Researcher: The target is a 2OG-Fe dioxygenase family protein from Pseudomonadota: MSLACAQIVLDAQAVQSMGDDINKHGWAYRDGQGLAQRFNLDADSWAEFASYWDGLVLDEYMADRGTYRLRRYSEFDYRVGGSLHKLPHAPYEQARYINTLNGGVARHFLPLEDGMVEHPFFTALLSGMARVFDRAAGATCDWNIRLHPYRIVTNDAEQGKPTPEGRHRDGVDYIVMLLIRRVGITGGTTRVSNPLNKTLCEVTLANGLDMIVGDDQQIMHEVSPINSLEIGRQGHRDALVIAFTRKGG

The starting nanobody, numbered sequentially along its chain, is: QVQLQESGGGLVQAGGSLRLSCTTSGRTFSDLGMSWFRQAPGEEREFVGAINQDTGTIYYADSVKGRFTISRDNAKNTFYLQMNSLKTEDTAVYYCAANRAGFFTRYESYYQYWGQGTQVTVSS

Predicted structure:
Amino acid sequence: MSLACAQIVLDAQAVQSMGDDINKHGWAYRDGQGLAQRFNLDADSWAEFASYWDGLVLDEYMADRGTYRLRRYSEFDYRVGGSLHKLPHAPYEQARYINTLNGGVARHFLPLEDGMVEHPFFTALLSGMARVFDRAAGATCDWNIRLHPYRIVTNDAEQGKPTPEGRHRDGVDYIVMLLIRRVGITGGTTRVSNPLNKTLCEVTLANGLDMIVGDDQQIMHEVSPINSLEIGRQGHRDALVIAFTRKGG
Amino acid sequence: QVQLQESGGGLVQAGGSLRLSCTTSGRTFSDLGMSWFRQAPGEEREFVGAINQDTGTIYYADSVKGRFTISRDNAKNTFYLQMNSLKTEDTAVYYCAANRAGFFTRYESYYQYWGQGTQVTVSS
């Protein structure tokens, strides 16, 4: 047993096997217990990281006018071997748009909390997945990384819909779908399919750190609605969606 | 820890039918992601069909869809493959496989438990 503080980092064998699976199949699945071992991530560090989902805030921009989604959003640049750089709020064409005017419409989410971004597992996760996606892409890339922590709530009044748009792509190069936790729910089954709607994988991410990664150019994805396990009780599904896009394309 | 045993293979003429069975022991059958695979001589093992126990959805390889039917009997811990309208190209060793995570996938690398296989030979 090590007496020194061991570094949280995704080991090389995991990087190789996940990258190879993405190349062969367009996606990969890994269970959370195995990934915790591959990251050298202890239970206390994981629990601390997961606690930041309690600070998510209502998404007021839902197209179906639902009140079941809580989130935050931040954007980063990263290249393997370099430093992780948090960008200011993802400045879309809104900087040229009229948002600086009194009536401009923009979708503004709160950024990730500083404690989450500074957590050792946060950097290990993003750098580890960058290494995986470099292998899948066959080159060391400059990555734009978009972070979407979600809490989807369900109760008697409202069914939670993790993907209210259904089967889709995010329009990026690679995605990570990471389960944080499930509390008092049924459903929330992830289906990975090809563009012709052939199912490649169907899995209910059940335990913390369970993960699906995908080549967003080859696959589509969706997650079934969730329901409360017991009538009269609220439930929720906490997830992290991470989108990787090559820069300078 | 999980043991799988196939039965029901044999020799059959093209156009005929066979029913394969796979019994499980060691864990509750409904907790496992169950699949059939097959391997012809000199070829890689290929997916035949599977059931997602959580959703009840059944998936088939394109080559067998409409001819093969998967079913289960949870009380007997048994997983079935009914094979109709058999063709000579269906000749293979058929394997029952299970994954401990309980999900559906077409890829054999996600299955930890395998039966010994049962030979199916389809003569012209």

Modeller: All structures and binding effects here come from computation, not measurement.

Researcher: Tell me whether the candidate with tyrosine in place of Thr55, in CDR2, gains or loses affinity.

Modeller: It loses a great deal of predicted affinity. Thr55 hydrogen-bonds to the target's Glu202, and with tyrosine no reliable binding arrangement emerges. The ring may be too bulky there.

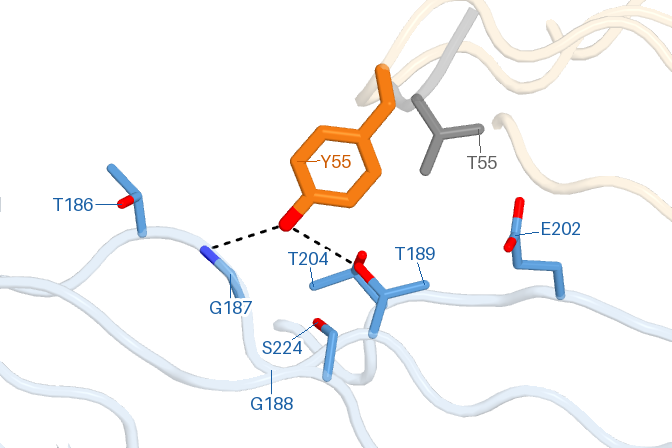
Tyrosine (orange) in place of Thr55 (gray), with target residues in blue, including Thr189, Glu202 and Thr204. Only one of the repeated predictions is pictured each time, with dashes for its possible hydrogen bonds; the text follows the consensus of the predictions, so the two can differ.

Researcher: Does methionine in place of Arg106, in CDR3, give better affinity than the starting design has?

Modeller: Yes, better predicted affinity, so this becomes the template for further substitutions. Arginine puts a positive charge beside the target's Lys198, while methionine rests against Lys198 and Leu200. Removing that repulsion probably outweighs the losses, which include arginine's hydrogen bond to the target's Thr199 backbone and the salt bridge from the binder's Asp62 to Lys198.

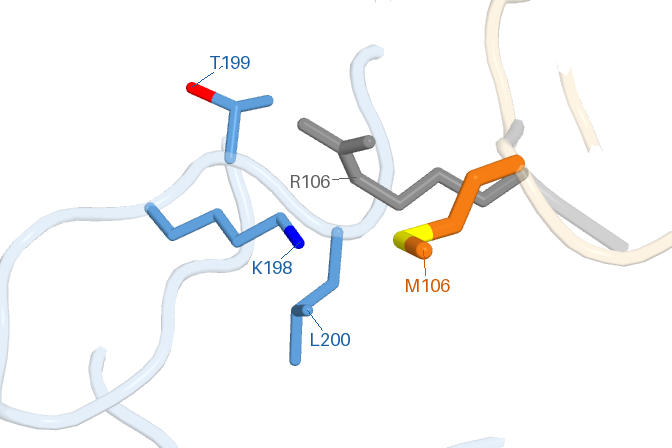
Methionine in place of Arg106, with target residues Lys198, Thr199 and Leu200.

Researcher: How does leucine in place of Tyr110, in CDR3, affect recognition of the target?

Modeller: Predicted recognition suffers badly. Tyrosine lies against the target's Trp27 and Tyr29 and hydrogen-bonds to Asp21, Arg30 and the Tyr29 backbone. Leucine's side chain cannot form such bonds, which may be why no convincing complex appears.

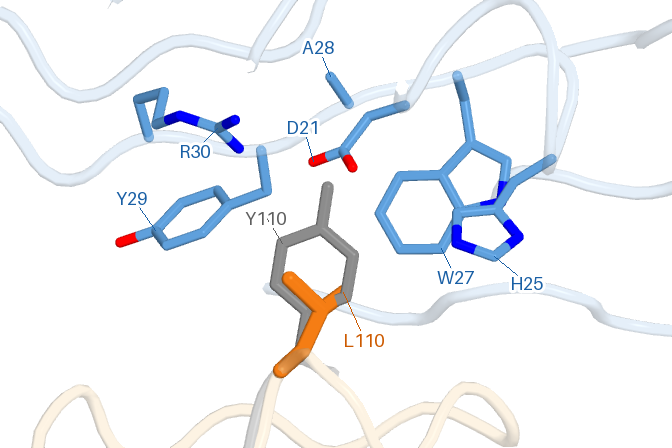
Leucine in place of Tyr110, overlaid on the earlier pose, with target residues including Asp21, Trp27, Tyr29 and Arg30.

Researcher: Is binding preserved with tyrosine in place of Phe103, in CDR3?

Modeller: No, it's predicted to fall sharply. Phenylalanine nestles against the target's Tyr29, Cys201 and Val203, whereas this candidate cannot be placed with confidence. That largely nonpolar patch may have neither room nor a partner for the added hydroxyl.

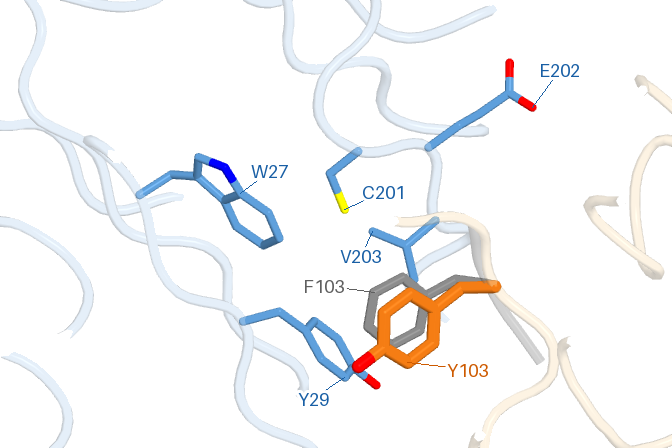
Tyrosine in place of Phe103, with target residues including Tyr29, Cys201 and Val203.

Researcher: Does the candidate with isoleucine in place of Tyr107, in CDR3, gain or lose affinity?

Modeller: It gains a great deal of predicted affinity and becomes the template. Both side chains touch the target's His25 and Trp27, and two hydrogen bonds elsewhere disappear, so the contacts alone don't explain the gain. A compact aliphatic group may fit those rings better.

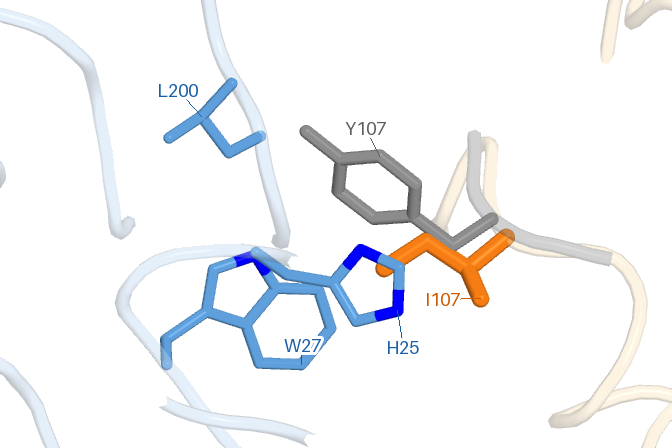
Isoleucine in place of Tyr107, with target residues His25, Trp27 and Leu200.

Researcher: Does leucine in place of Gly33, in CDR1, give better affinity than the template has?

Modeller: No, poorer predicted affinity. Neither residue keeps a lasting contact with the target, but the binder's Asn52 loses its hydrogen bond to the target's Glu202 backbone, and the binder's Ala101 leaves the target's Tyr29. The added bulk may nudge neighbouring loops.

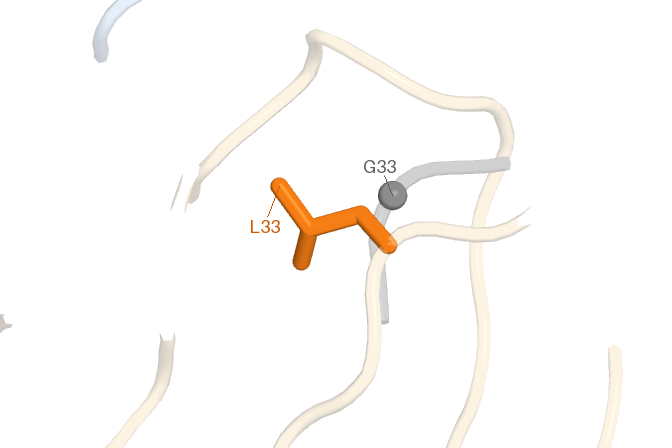
Leucine in place of Gly33, with no target residue near enough to show.

Researcher: Help me understand how aspartate in place of Asn52, in CDR2, affects recognition.

Modeller: Modelled recognition suffers greatly. Asparagine hydrogen-bonds to both the backbone and side chain of the target's Glu202. Aspartate is similar in size and still touches it, but the two negative charges probably repel.

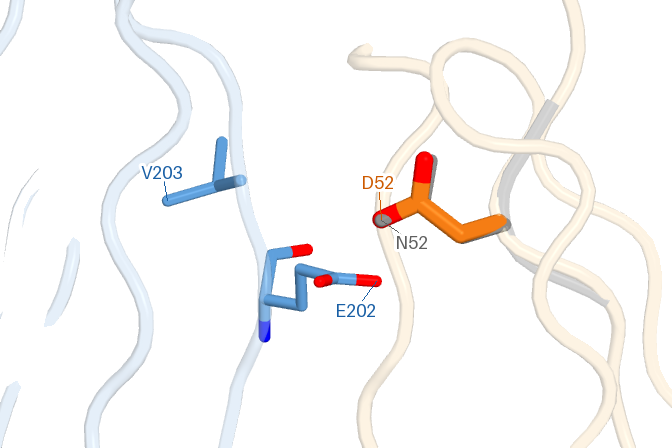
Aspartate in place of Asn52, with target residues Glu202 and Val203.

Researcher: Is binding preserved with histidine in place of Ile107?

Modeller: No, computed binding is much reduced. Histidine still meets the target's His25 and Trp27. Elsewhere, the binder's Tyr110 regains a hydrogen bond to the target's Asp21, while the binder's Met106 parts from the target's Lys198. A polar ring seems to suit this spot less than an aliphatic chain.

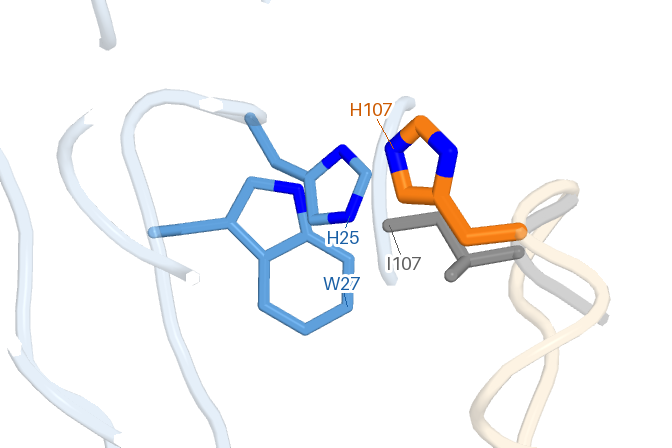
Histidine in place of Ile107, with target residues His25 and Trp27.

Researcher: Tell me whether affinity rises or falls with leucine in place of Asp54, in CDR2.

Modeller: Predicted affinity falls. Aspartate hydrogen-bonds to Thr204 in a target loop, whereas leucine only leans on it. Nonpolar contact apparently doesn't repay the lost bond.

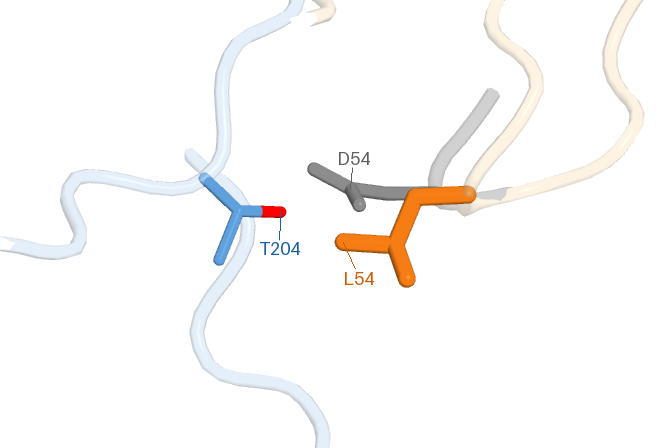
Leucine in place of Asp54, with target residue Thr204.

Researcher: Does phenylalanine in place of Tyr59, in CDR2, improve on the template's affinity?

Modeller: No, predicted affinity is about equal, so tyrosine stays. The hydrogen bond to the target's Glu202 goes, but the ring still sits against Thr199 and Glu202. That suggests the ring matters more than its hydroxyl.

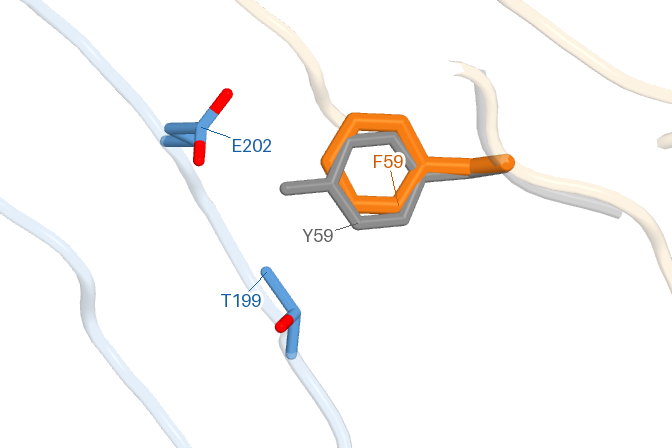
Phenylalanine in place of Tyr59, with target residues Thr199 and Glu202.

Researcher: What does arginine in place of Phe104, in CDR3, do to recognition?

Modeller: Predicted recognition suffers severely. Phenylalanine lies along the target's Thr199, Cys201 and Glu202, and its backbone hydrogen-bonds to that of Glu202, in a strand. Arginine yields no dependable complex, perhaps because a flexible, charged chain cannot seat the loop as the ring does.

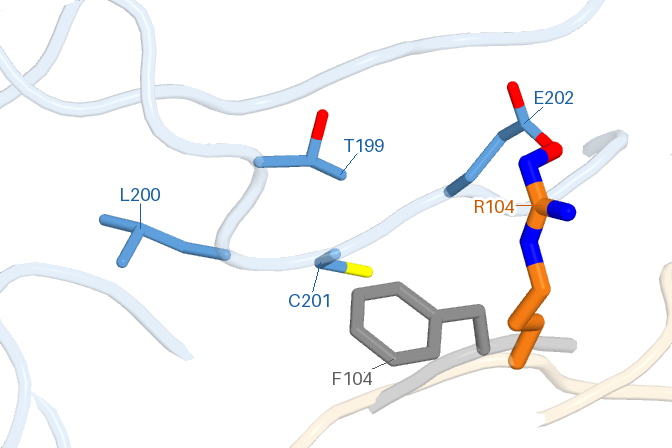
Arginine in place of Phe104, with target residues Thr199 through Glu202.

Researcher: Is binding preserved with tryptophan in place of Phe104?

Modeller: No, it's predicted to drop steeply. Tryptophan keeps the backbone bond and touches the target's Thr199, Leu200 and Cys201, but no longer rests against Glu202, and the binder's Met106 loses the target's Lys198. The larger ring may shift the loop, though these changes hardly account for so large a drop.

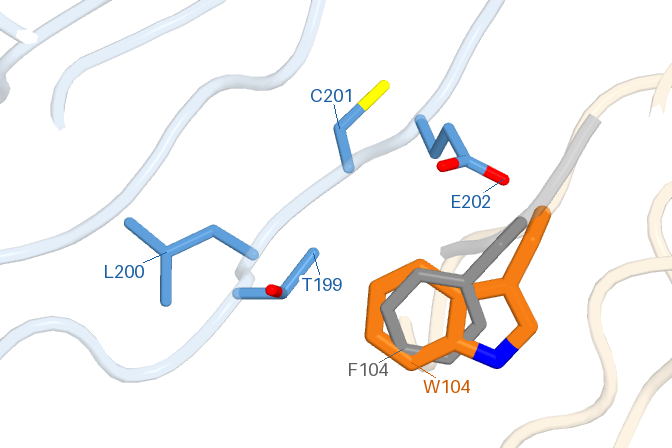
Tryptophan in place of Phe104, with target residues Thr199 through Glu202.

Researcher: Does the candidate with leucine in place of Phe103 gain or lose affinity?

Modeller: It gains predicted affinity and becomes the template. Leucine keeps contact with the target's Tyr29 and Val203 but not Cys201. The binder's Tyr110 recovers its hydrogen bond to the target's Asp21, while the binder's Thr55 and Asn52 lose theirs to the target's Glu202 side chain and backbone, respectively. A smaller nonpolar group may settle more comfortably here.

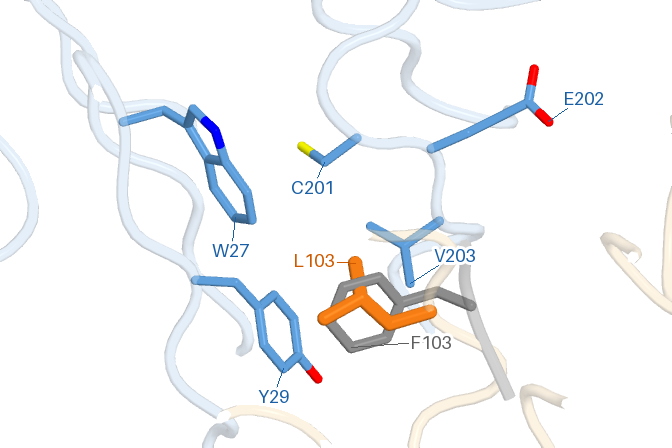
Leucine in place of Phe103, with target residues including Tyr29, Cys201 and Val203.

Researcher: Does glutamate in place of Tyr110 give better affinity than the template has?

Modeller: No, far poorer predicted affinity. Tyrosine's hydrogen bonds and ring contacts vanish, and glutamate brings a negative charge near the target's Asp21. Together with the leucine result, this suggests the site needs an aromatic ring that can also hydrogen-bond.

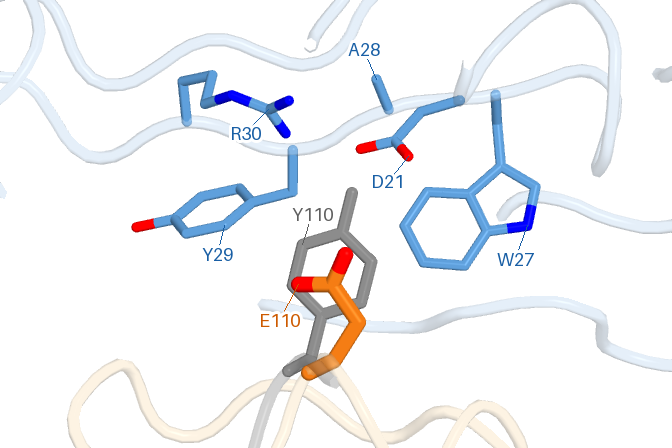
Glutamate in place of Tyr110, with target residues including Asp21, Trp27, Tyr29 and Arg30.

Researcher: How is recognition affected by arginine in place of Asn52?

Modeller: Modelled recognition looks essentially the same, so asparagine stays. Arginine trades a hydrogen bond to the target's Glu202 for a salt bridge, lies against Glu202 and Val203, and hydrogen-bonds to Thr204. The cost of immobilising and dehydrating a long, charged chain may cancel those gains.

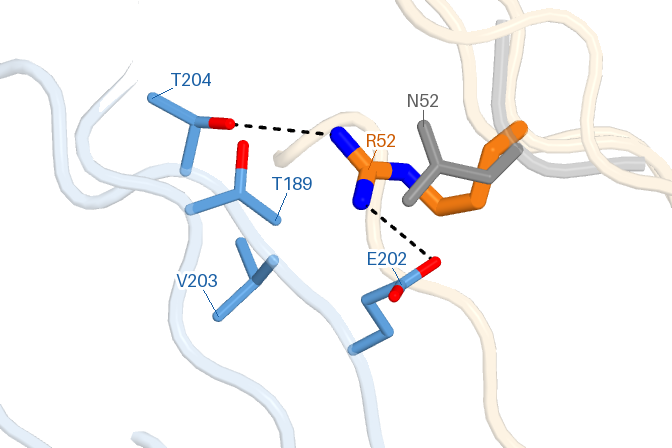
Arginine in place of Asn52, with target residues Thr189, Glu202, Val203 and Thr204.

Researcher: Is binding preserved with valine in place of Ile107?

Modeller: Yes, predicted binding is essentially preserved, and the template keeps isoleucine. Valine touches the target's His25 but no longer reaches Trp27, so that contact appears dispensable for a small aliphatic residue.

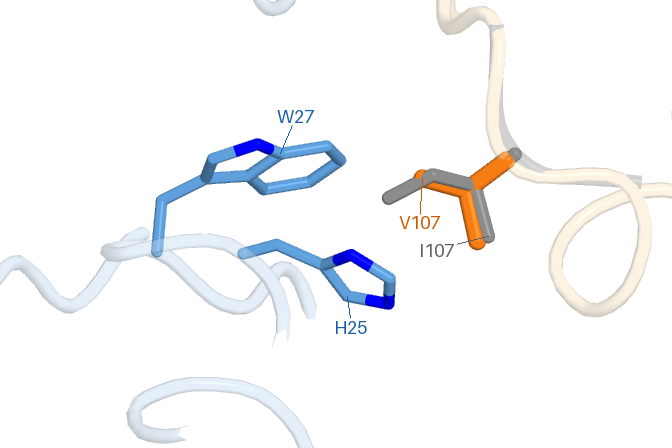
Valine in place of Ile107, with target residues His25 and Trp27.

Researcher: Tell me whether affinity is gained or lost with threonine in place of Ile107.

Modeller: Much predicted affinity is lost. Like valine, threonine keeps the target's His25 and loses Trp27. The two have nearly the same shape, which points to the hydroxyl, probably costly to shield from water without a bonding partner.

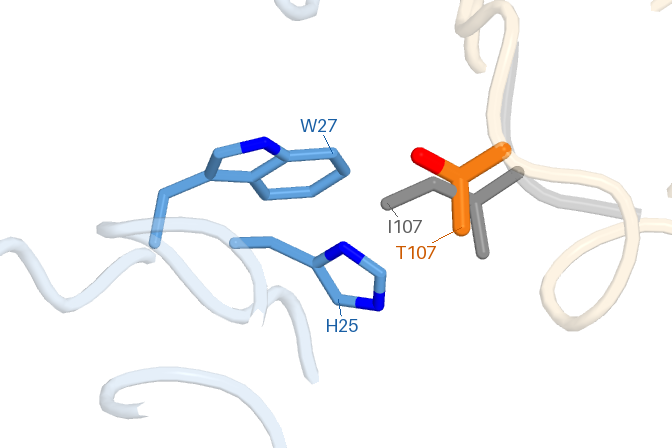
Threonine in place of Ile107, with target residues His25 and Trp27.

Researcher: Which candidate is best overall?

Modeller: The one with leucine in place of Phe103, methionine in place of Arg106 and isoleucine in place of Tyr107. Its interface is modelled with confidence, and it is predicted to bind far better than the start.

Its sequence is: QVQLQESGGGLVQAGGSLRLSCTTSGRTFSDLGMSWFRQAPGEEREFVGAINQDTGTIYYADSVKGRFTISRDNAKNTFYLQMNSLKTEDTAVYYCAANRAGLFTMIESYYQYWGQGTQVTVSS

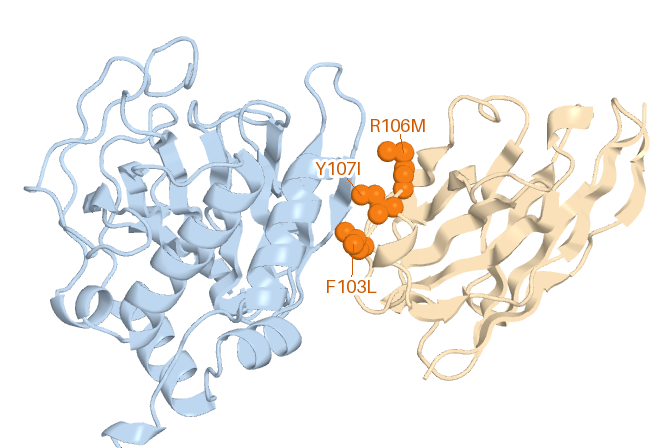
The whole final complex, with the target pale blue, the binder pale orange and side chains that differ from the start as orange spheres.

Researcher: What does this target want from a binder?

Modeller: The predictions favor a largely nonpolar CDR3 covering the target's strands around Trp27, Tyr29 and Cys201 to Val203. The binder's Phe104 and Tyr110 appear to anchor it, each combining ring contacts with hydrogen bonds. Around them, the favored choices are leucine at 103, uncharged methionine at 106, and isoleucine or valine at 107. In CDR2 they are a hydrogen-bond donor at 52, aspartate at 54, threonine at 55 and a ring at 59, with or without its hydroxyl.

They disfavor like charges beside the target's Lys198, Glu202 or Asp21, polar groups at binder positions 103 and 107, and extra bulk at 33, 55 or 104. Added contacts alone don't ensure better predicted binding.